Designing a minibinder against a CheY-like protein from Dyella

The surface this binder covers is mostly one helix of the target, a CheY-like chemotaxis protein from Dyella, plus a neighbouring loop and the start of another helix. It mixes hydrophobic side chains with acidic ones.

Target sequence: MSAESPNADIGDQQPPRPRVLVVEDQDDVRAILCAMLEELGFEVMSAINADVAHALLAAGGRFDLLLTDVNMPGSFDGAQLAFLAREIDPNMMIVVASGRIDEAAGRLPADLSILRKPFGLEELVAVVGNRRHRPDEQASDVVA

Starting binder, 88 residues: SEEEESEEEFERRFRAQLKFLRRIIRRLKRKAPHPMSREERRRAIRKFVRAFNSLMWDDDDEGLSPEERRRRKRRLFELVREVFSEAQ

Predicted starting complex, target first:
């Protein structure tokens, strides 16, 4: 009997936790971002660069939200990752963090969200809160 | 006046987030494998401040002078130190 376990018994209508992929190359920044998103109710997975993030997506990993910095070292950067992620999963929300929004906007796919640095809790919540409204979909299955 | 409006805006946003920031620091402290020595705590505070500033500001932010950026970092450091020093 696993009524309180991960199973969704009838009486407890707890929505599935949205999953986020956080892409950030700096260990300490990545840890803070992960902790922030966990506190906001996300199930968090992280990648140290765009290459790792792309590999996770290409292997069938499913996320409700991709949060990536624009400028990262590696084979390609966060802007290129955004294009690839859009092609892999058109329904995934993509948030790009940038301190120079006008410069970044020319290098990004359309119809994504830009989290302007500096940002606070209100800005983060406003941007990621739209992802919490995935009604009626079982998009939250965790890929192990 | 106008310069201080930008600084005032930063302080207001930071203070409004203090409860959230305290929860983040507690979450990170619980992940530590051992109670921190005084020196380990000082290093953790510096790392946290550096990383959090990276989220708040790009190194190339056109809106701030280097001196203003250093002053904001000092203020953040003092607040974070206070939170790290709180009894749990």
């Amino acid at each position: 009997m696993s009524a309180e376990s991960p199973n969704a018994d009838i009486g407890d209508q707890q929505p599935p936790r949205p999953r986020v992929l956080v892409v950030e190359d700096q260990d300490d920044v990545r840890a803070i971002l992960c902790a922030m998103l966990e506190e906001l109710g996300f199930e968090v997975m992280s990648a140290i660069n765009a290459d790792v993030a792309h590999a996770l997506l290409a292997a069938g990993g499913r996320f409700d939200l991709l949060l990536t910095d624009v400028n990262m070292p590696g084979s390609f950067d966060g802007a290129q990752l955004a294009f690839l992620a859009r092609e892999i999963d058109p329904n995934m929300m993509i948030v790009v963090a940038s301190g120079r929004i006008d410069e970044a906007a020319g290098r990004l796919p359309a119809d994504l969200s830009i989290l302007r640095k500096p940002f606070g809790l209100e800005e983060l919540v406003a941007v990621v809160g739209n992802r919490r409204h995935r009604p009626d979909e079982q998009a939250s299955d965790v890929v192990a | 006046s106008e310069e201080e409006e930008s600084e005032e805006e930063f302080e207001r946003r930071f203070r409004a987030q203090l409860k959230f920031l305290r929860r983040i620091i507690r979450r990170l402290k619980r992940k530590a494998p051992h109670p921190m020595s005084r020196e380990e705590r000082r290093r953790a505070i510096r790392k946290f401040v550096r990383a959090f500033n990276s989220l708040m500001w790009d190194d190339d932010d056109e809106g701030l002078s280097p001196e203003e950026r250093r002053r904001r970092k000092r203020r953040l450091f003092e607040l974070v130190r206070e939170v790290f020093s709180e009894a749990q």

The binder meets this surface with two helices. Each mutant is made from the best design so far, the incumbent, and compared with it. All structures and outcomes here are computed predictions, not measurements.

1. Problem: What's the likely effect of G63R? Solution: Likely no real change in binding. Gly63 sits in a binder loop with no lasting hold on the target, and arginine only grazes target Pro118, apparently too little to matter. The starting design remains the incumbent.

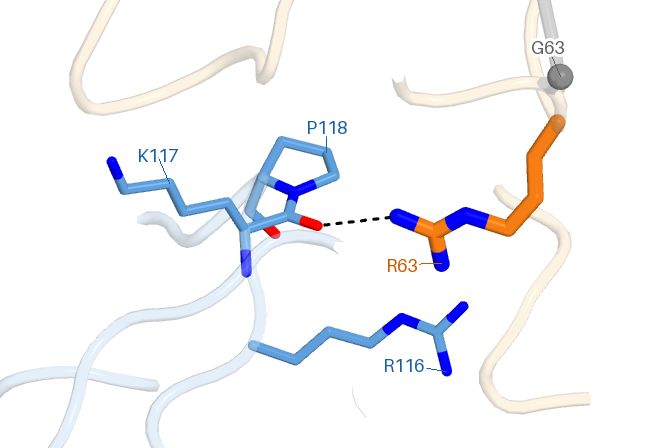
G63R beside target Arg116, Lys117 and Pro118, with the old side chain gray, the new one orange and target residues blue. Each close-up shows one of several predicted models, with close polar atoms joined by dashes; some don't hold up in repeat predictions, and the text doesn't count them.

2. Problem: Say we engineer K47Y into the binder: gain, loss, or no real change? Solution: A large predicted loss. Lys47, on the binder's second helix, rests against target Asp28, whereas the tyrosine mutant cannot be placed reliably on the target. A flexible, positive side chain probably suits this acidic spot better than a bulky, neutral ring. Lys47 stays.

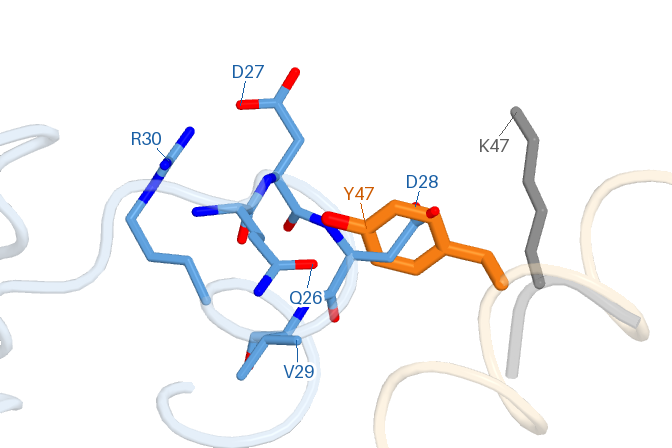
K47Y laid onto the earlier design's pose, with target Gln26 through Arg30.

3. Problem: Is K31Y worth synthesizing for tighter binding? Solution: No, it is predicted to bind worse. Lys31, on the binder's first helix, forms a salt bridge with target Glu38, while tyrosine finds no stable partner. Binder Phe20 and Arg27 also lose their packing on target Leu40 and Glu38, respectively. The missing charge pair is a plausible cause, and the swap is dropped.

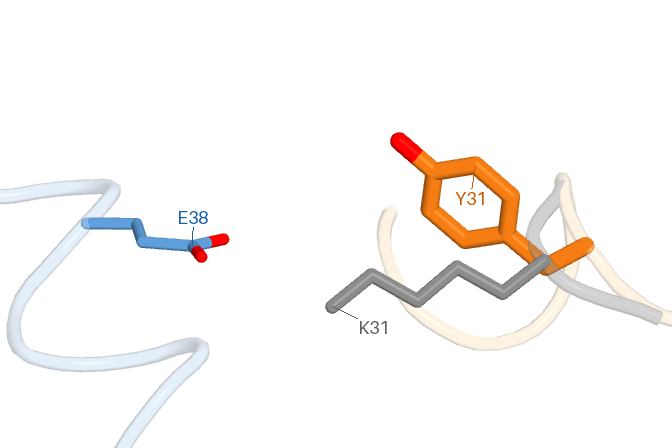
K31Y beside target Glu38.

4. Problem: What is the net effect of altering the incumbent with F48H+G63R? Solution: A net gain in predicted binding. On the second helix, His48 only brushes target Ile32, where Phe48 packs against it. Binder Arg63 now hydrogen-bonds to the backbone of target Lys117 and Pro118 and lies against target Arg116, despite their like charges. Binder Leu55 and Asp61 gain packing on target Met36 and Pro118, respectively. G63R alone changes little and F48H is never tested alone, so the gain belongs to the pair. Both are carried forward.

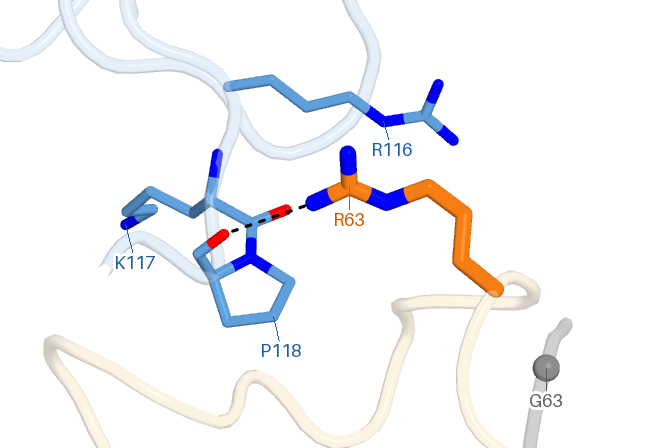
G63R with target Arg116, Lys117 and Pro118, the old binder laid onto the new pose.

5. Problem: What is R27E likely to do? Solution: Binding is expected to fall sharply. From the first helix, Arg27 leans on target Ala35 and forms salt bridges with target Glu38 and Glu39. With glutamate there, no dependable bound arrangement emerges, probably because attraction turns into repulsion. The incumbent holds.

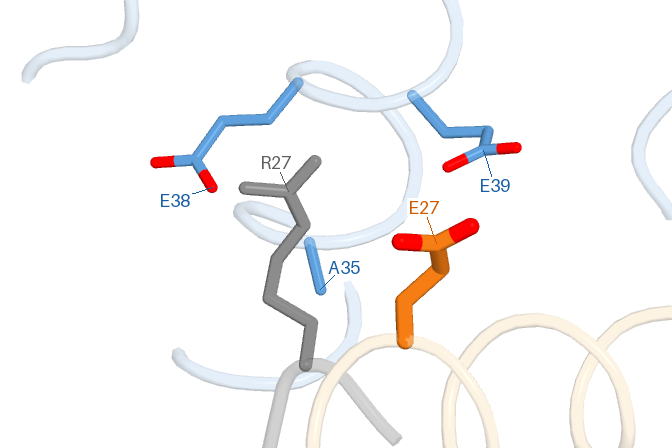
R27E beside target Ala35, Glu38 and Glu39.

6. Problem: Suppose we build in L55I: does binding rise, fall or hold? Solution: It is predicted to hold about level. Leu55, on the second helix, nestles among target Val29, Leu33, Met36 and Phe119. Isoleucine trades Met36 for target Ile32, and binder Trp57 loses its packing on target Pro118. This hydrophobic patch seems to accept either isomer. Leu55 is retained.

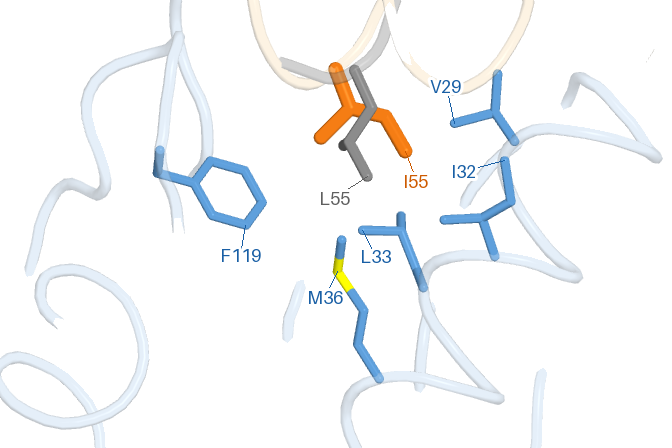
L55I among target Val29, Ile32, Leu33, Met36 and Phe119.

7. Problem: Is R23F+D58T worth making if the goal is a tighter binder? Solution: No, its modelled binding is far worse. On the first helix, Phe23 keeps Arg23's packing against target Glu39 but cannot keep the salt bridge. In the binder loop, Asp58 skims target Lys117 and Pro118, and Thr58 only Lys117. Binder Ile24 also slips off Glu39. The lost charge pair may matter, but neither swap is isolated. Both are discarded.

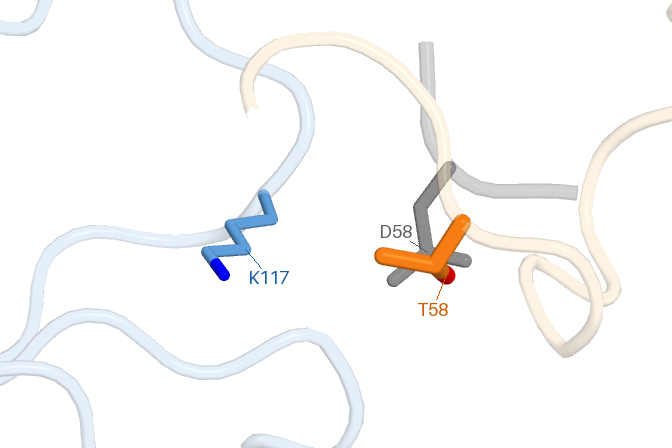
D58T beside target Lys117.

8. Problem: On balance, what does R23H+K31H do to the incumbent? Solution: It brings a net loss in computed binding. Binder Arg23 pairs with target Glu39, and Lys31 lightly touches target Glu38 in this incumbent. Neither histidine keeps a steady contact, and binder Leu55 comes off target Met36. Shorter and mostly uncharged, histidine probably serves these glutamates poorly, though the two swaps' effects cannot be separated. Neither is kept.

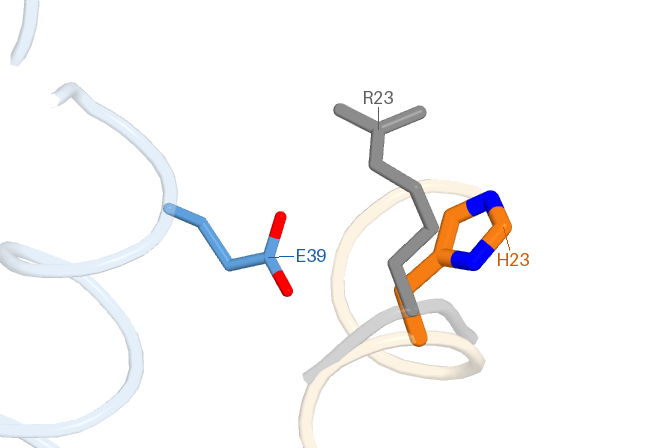
R23H beside target Glu39.

9. Problem: What's the likely effect of I24E? Solution: A steep drop in predicted binding. Ile24, on the first helix, fits against target Ala35, Met36 and Glu39, and the mutant has no trustworthy docked position. Glutamate would presumably bury a charge against hydrophobic surface, next to another acid. Ile24 stays.

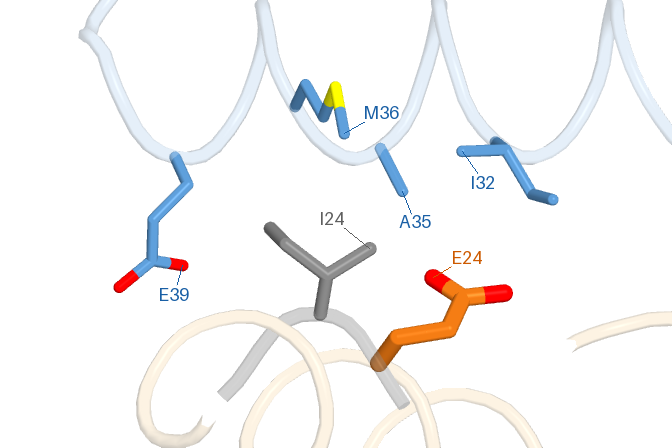
I24E laid onto the earlier design's pose, with target Ile32, Ala35, Met36 and Glu39.

10. Problem: Say we introduce A51G: gain, loss, or no real change? Solution: A predicted gain. Ala51, on the second helix, presses on target Asp28 and Val29, while glycine only grazes them and target Ile32. Binder Lys47 now meets target Asp27, binder Arg50 forms a salt bridge with Asp28, and binder Leu55 makes a backbone-to-backbone hydrogen bond with target Phe119. In exchange, Leu55 loses its packing on Val29, as do binder Trp57 and Asp61 on target Pro118. Glycine usually costs helix stability, but removing the methyl group may let this helix settle into a better position. This mutant becomes the incumbent.

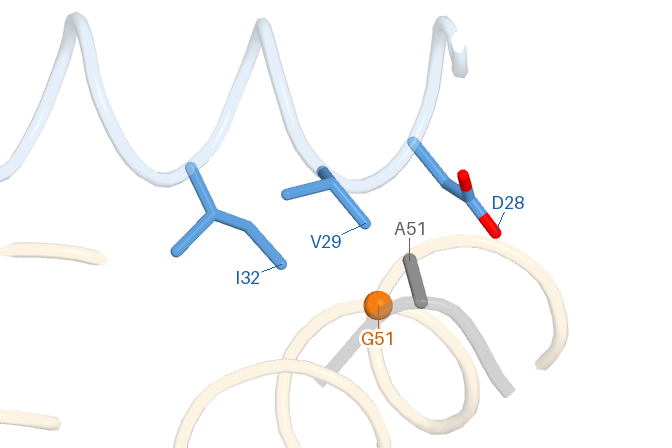
A51G beside target Asp28, Val29 and Ile32.

11. Problem: Would L28V be worth synthesizing for higher affinity? Solution: No, it is expected to bind far worse. Leu28, on the first helix, covers target Ala31, Ile32 and Ala35. Valine scarcely reaches the two alanines, although binder Leu55 picks up Ile32. Alanines protrude so little that the binder probably has to supply the length. Leu28 remains.

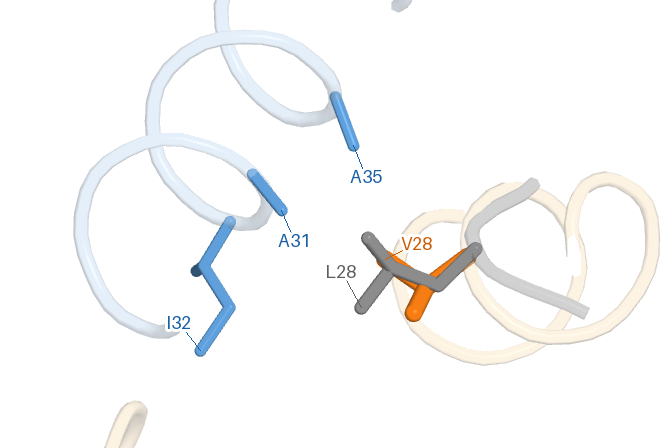
L28V beside target Ala31, Ile32 and Ala35.

12. Problem: What is the net effect of giving the incumbent F52L? Solution: A net gain in modelled binding. Both side chains pack against target Ile32 from the second helix, so the local contact does not explain it. Elsewhere, binder Arg13 regains a salt bridge with target Glu123, and binder Gln17 rests on target Leu121 and hydrogen-bonds to its backbone, while binder Leu28 gives up Ile32. The smaller side chain may let the whole binder sit differently. F52L is carried forward.

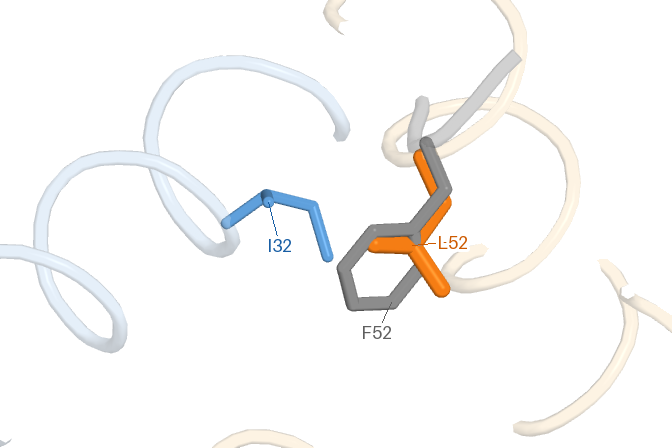
F52L beside target Ile32.

13. Problem: How is K31R likely to affect binding? Solution: No real change is predicted. Lysine and arginine both form a salt bridge from the first helix to target Glu38. Alongside the tyrosine and histidine mutants, this suggests that positive charge matters more here than exact shape. The incumbent keeps Lys31.

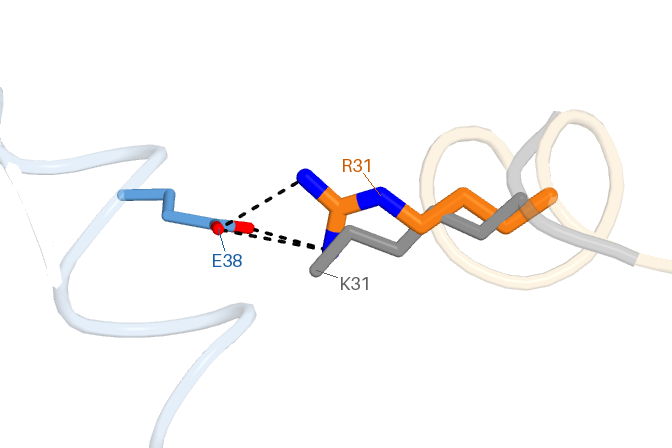
K31R beside target Glu38.

14. Problem: Suppose we engineer in H48D: does binding rise, fall or hold? Solution: It falls a long way in the prediction. Binder His48 makes only glancing contact with target Ile32, yet the aspartate mutant yields no convincing complex. That light contact hardly explains the loss. Since phenylalanine and histidine are both accommodated, the trouble may be a negative charge near a hydrophobic residue on an acidic surface. His48 stays.

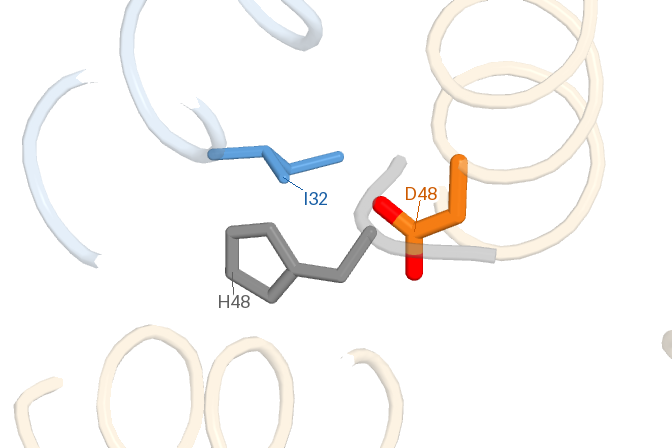
H48D beside target Ile32.

15. Problem: Is L55A worth making for tighter binding? Solution: No, its computed binding is weaker. Binder Leu55 now packs against target Val29, Ile32, Leu33 and Phe119. Alanine merely brushes them, and the backbone hydrogen bond to Phe119 disappears. Given the earlier tolerance of isoleucine, hydrophobic bulk appears to be what this patch needs. The swap is set aside.

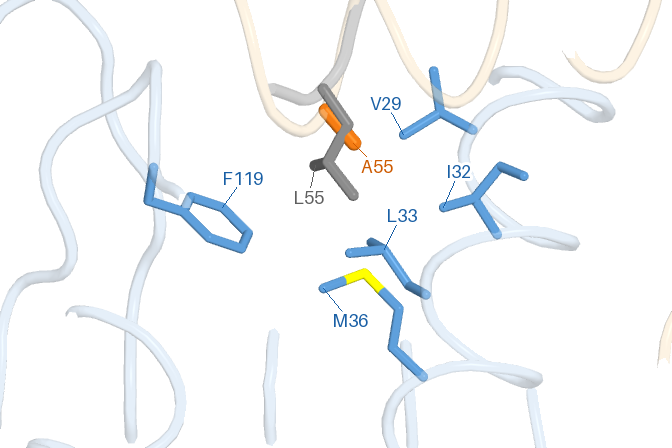
L55A among target Val29, Ile32, Leu33, Met36 and Phe119.

16. Problem: What is the net effect when the incumbent takes F20Y? Solution: A net loss in predicted binding. Phe20, on the first helix, sits among target Met36, Glu39, Leu40 and Leu121, and tyrosine retains only Leu121. Binder Arg13 and Gln17 lose their holds on target Glu123 and Leu121, respectively. New packing of binder Arg27 on Glu39 and binder Leu55 on Met36 does not compensate. The added hydroxyl probably fits poorly in this largely hydrophobic site, and Phe20 stays.

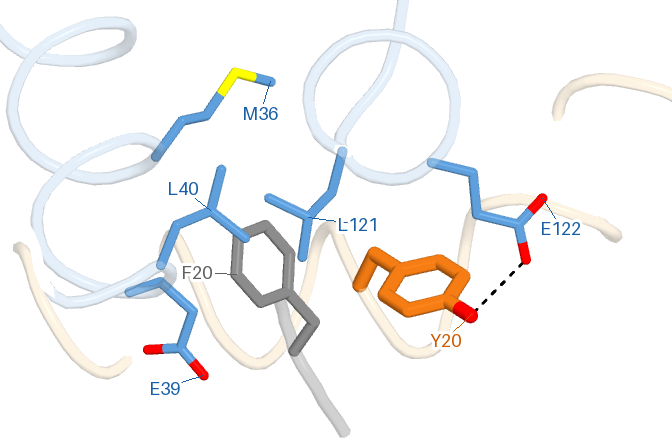
F20Y among target Met36, Glu39, Leu40, Leu121 and Glu122.

The best design overall is mutant 12, which carries F48H+A51G+F52L+G63R and is predicted to bind far better than the start.

Final binder: SEEEESEEEFERRFRAQLKFLRRIIRRLKRKAPHPMSREERRRAIRKHVRGLNSLMWDDDDERLSPEERRRRKRRLFELVREVFSEAQ

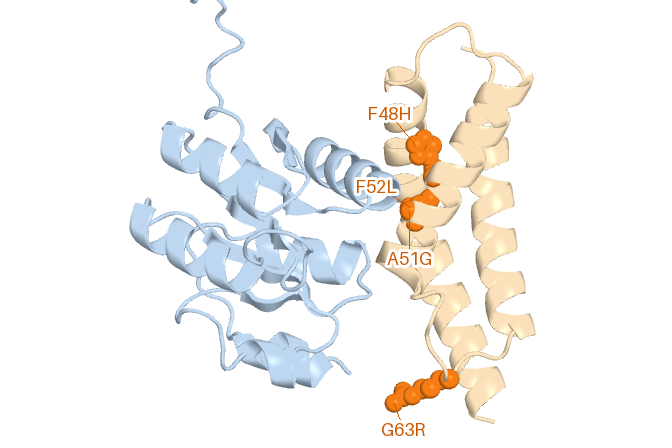
The whole final complex, with the target pale blue, the binder pale orange and side chains that differ from the start as orange spheres.

So what does this target want from a binder? The predictions favor a well-filled hydrophobic centre. On the binder's first helix, that means Phe20 against target Met36, Leu40 and Leu121, Ile24 against target Ala35 and Met36, and Leu28 against target Ala31 and Ala35. On the second, it means Leu52 on target Ile32 and a leucine-sized side chain at position 55 reaching target Val29, Leu33 and Phe119. Bigger is not always favored, since glycine beats alanine at binder position 51 and leucine beats phenylalanine at 52.

Around that centre, the predictions favor long, positive side chains facing the target's acids. Binder Arg23 and Arg27 pair with target Glu39, and binder Lys31, or an arginine in its place, with target Glu38. Binder Lys47 and Arg50 meet target Asp27 and Asp28, and binder Arg13 reaches target Glu123, although Arg13 and Arg50 are supported by contacts alone. Binder His48 and Arg63 are supported only as a pair.

The changes to avoid in the binder, by these predictions, are an acid at 24, 27 or 48, a shorter side chain at 28 or 55, and tyrosine at 20, 31 or 47. Removing the positive charge at 23 also looks unfavorable, though that evidence comes only from double swaps.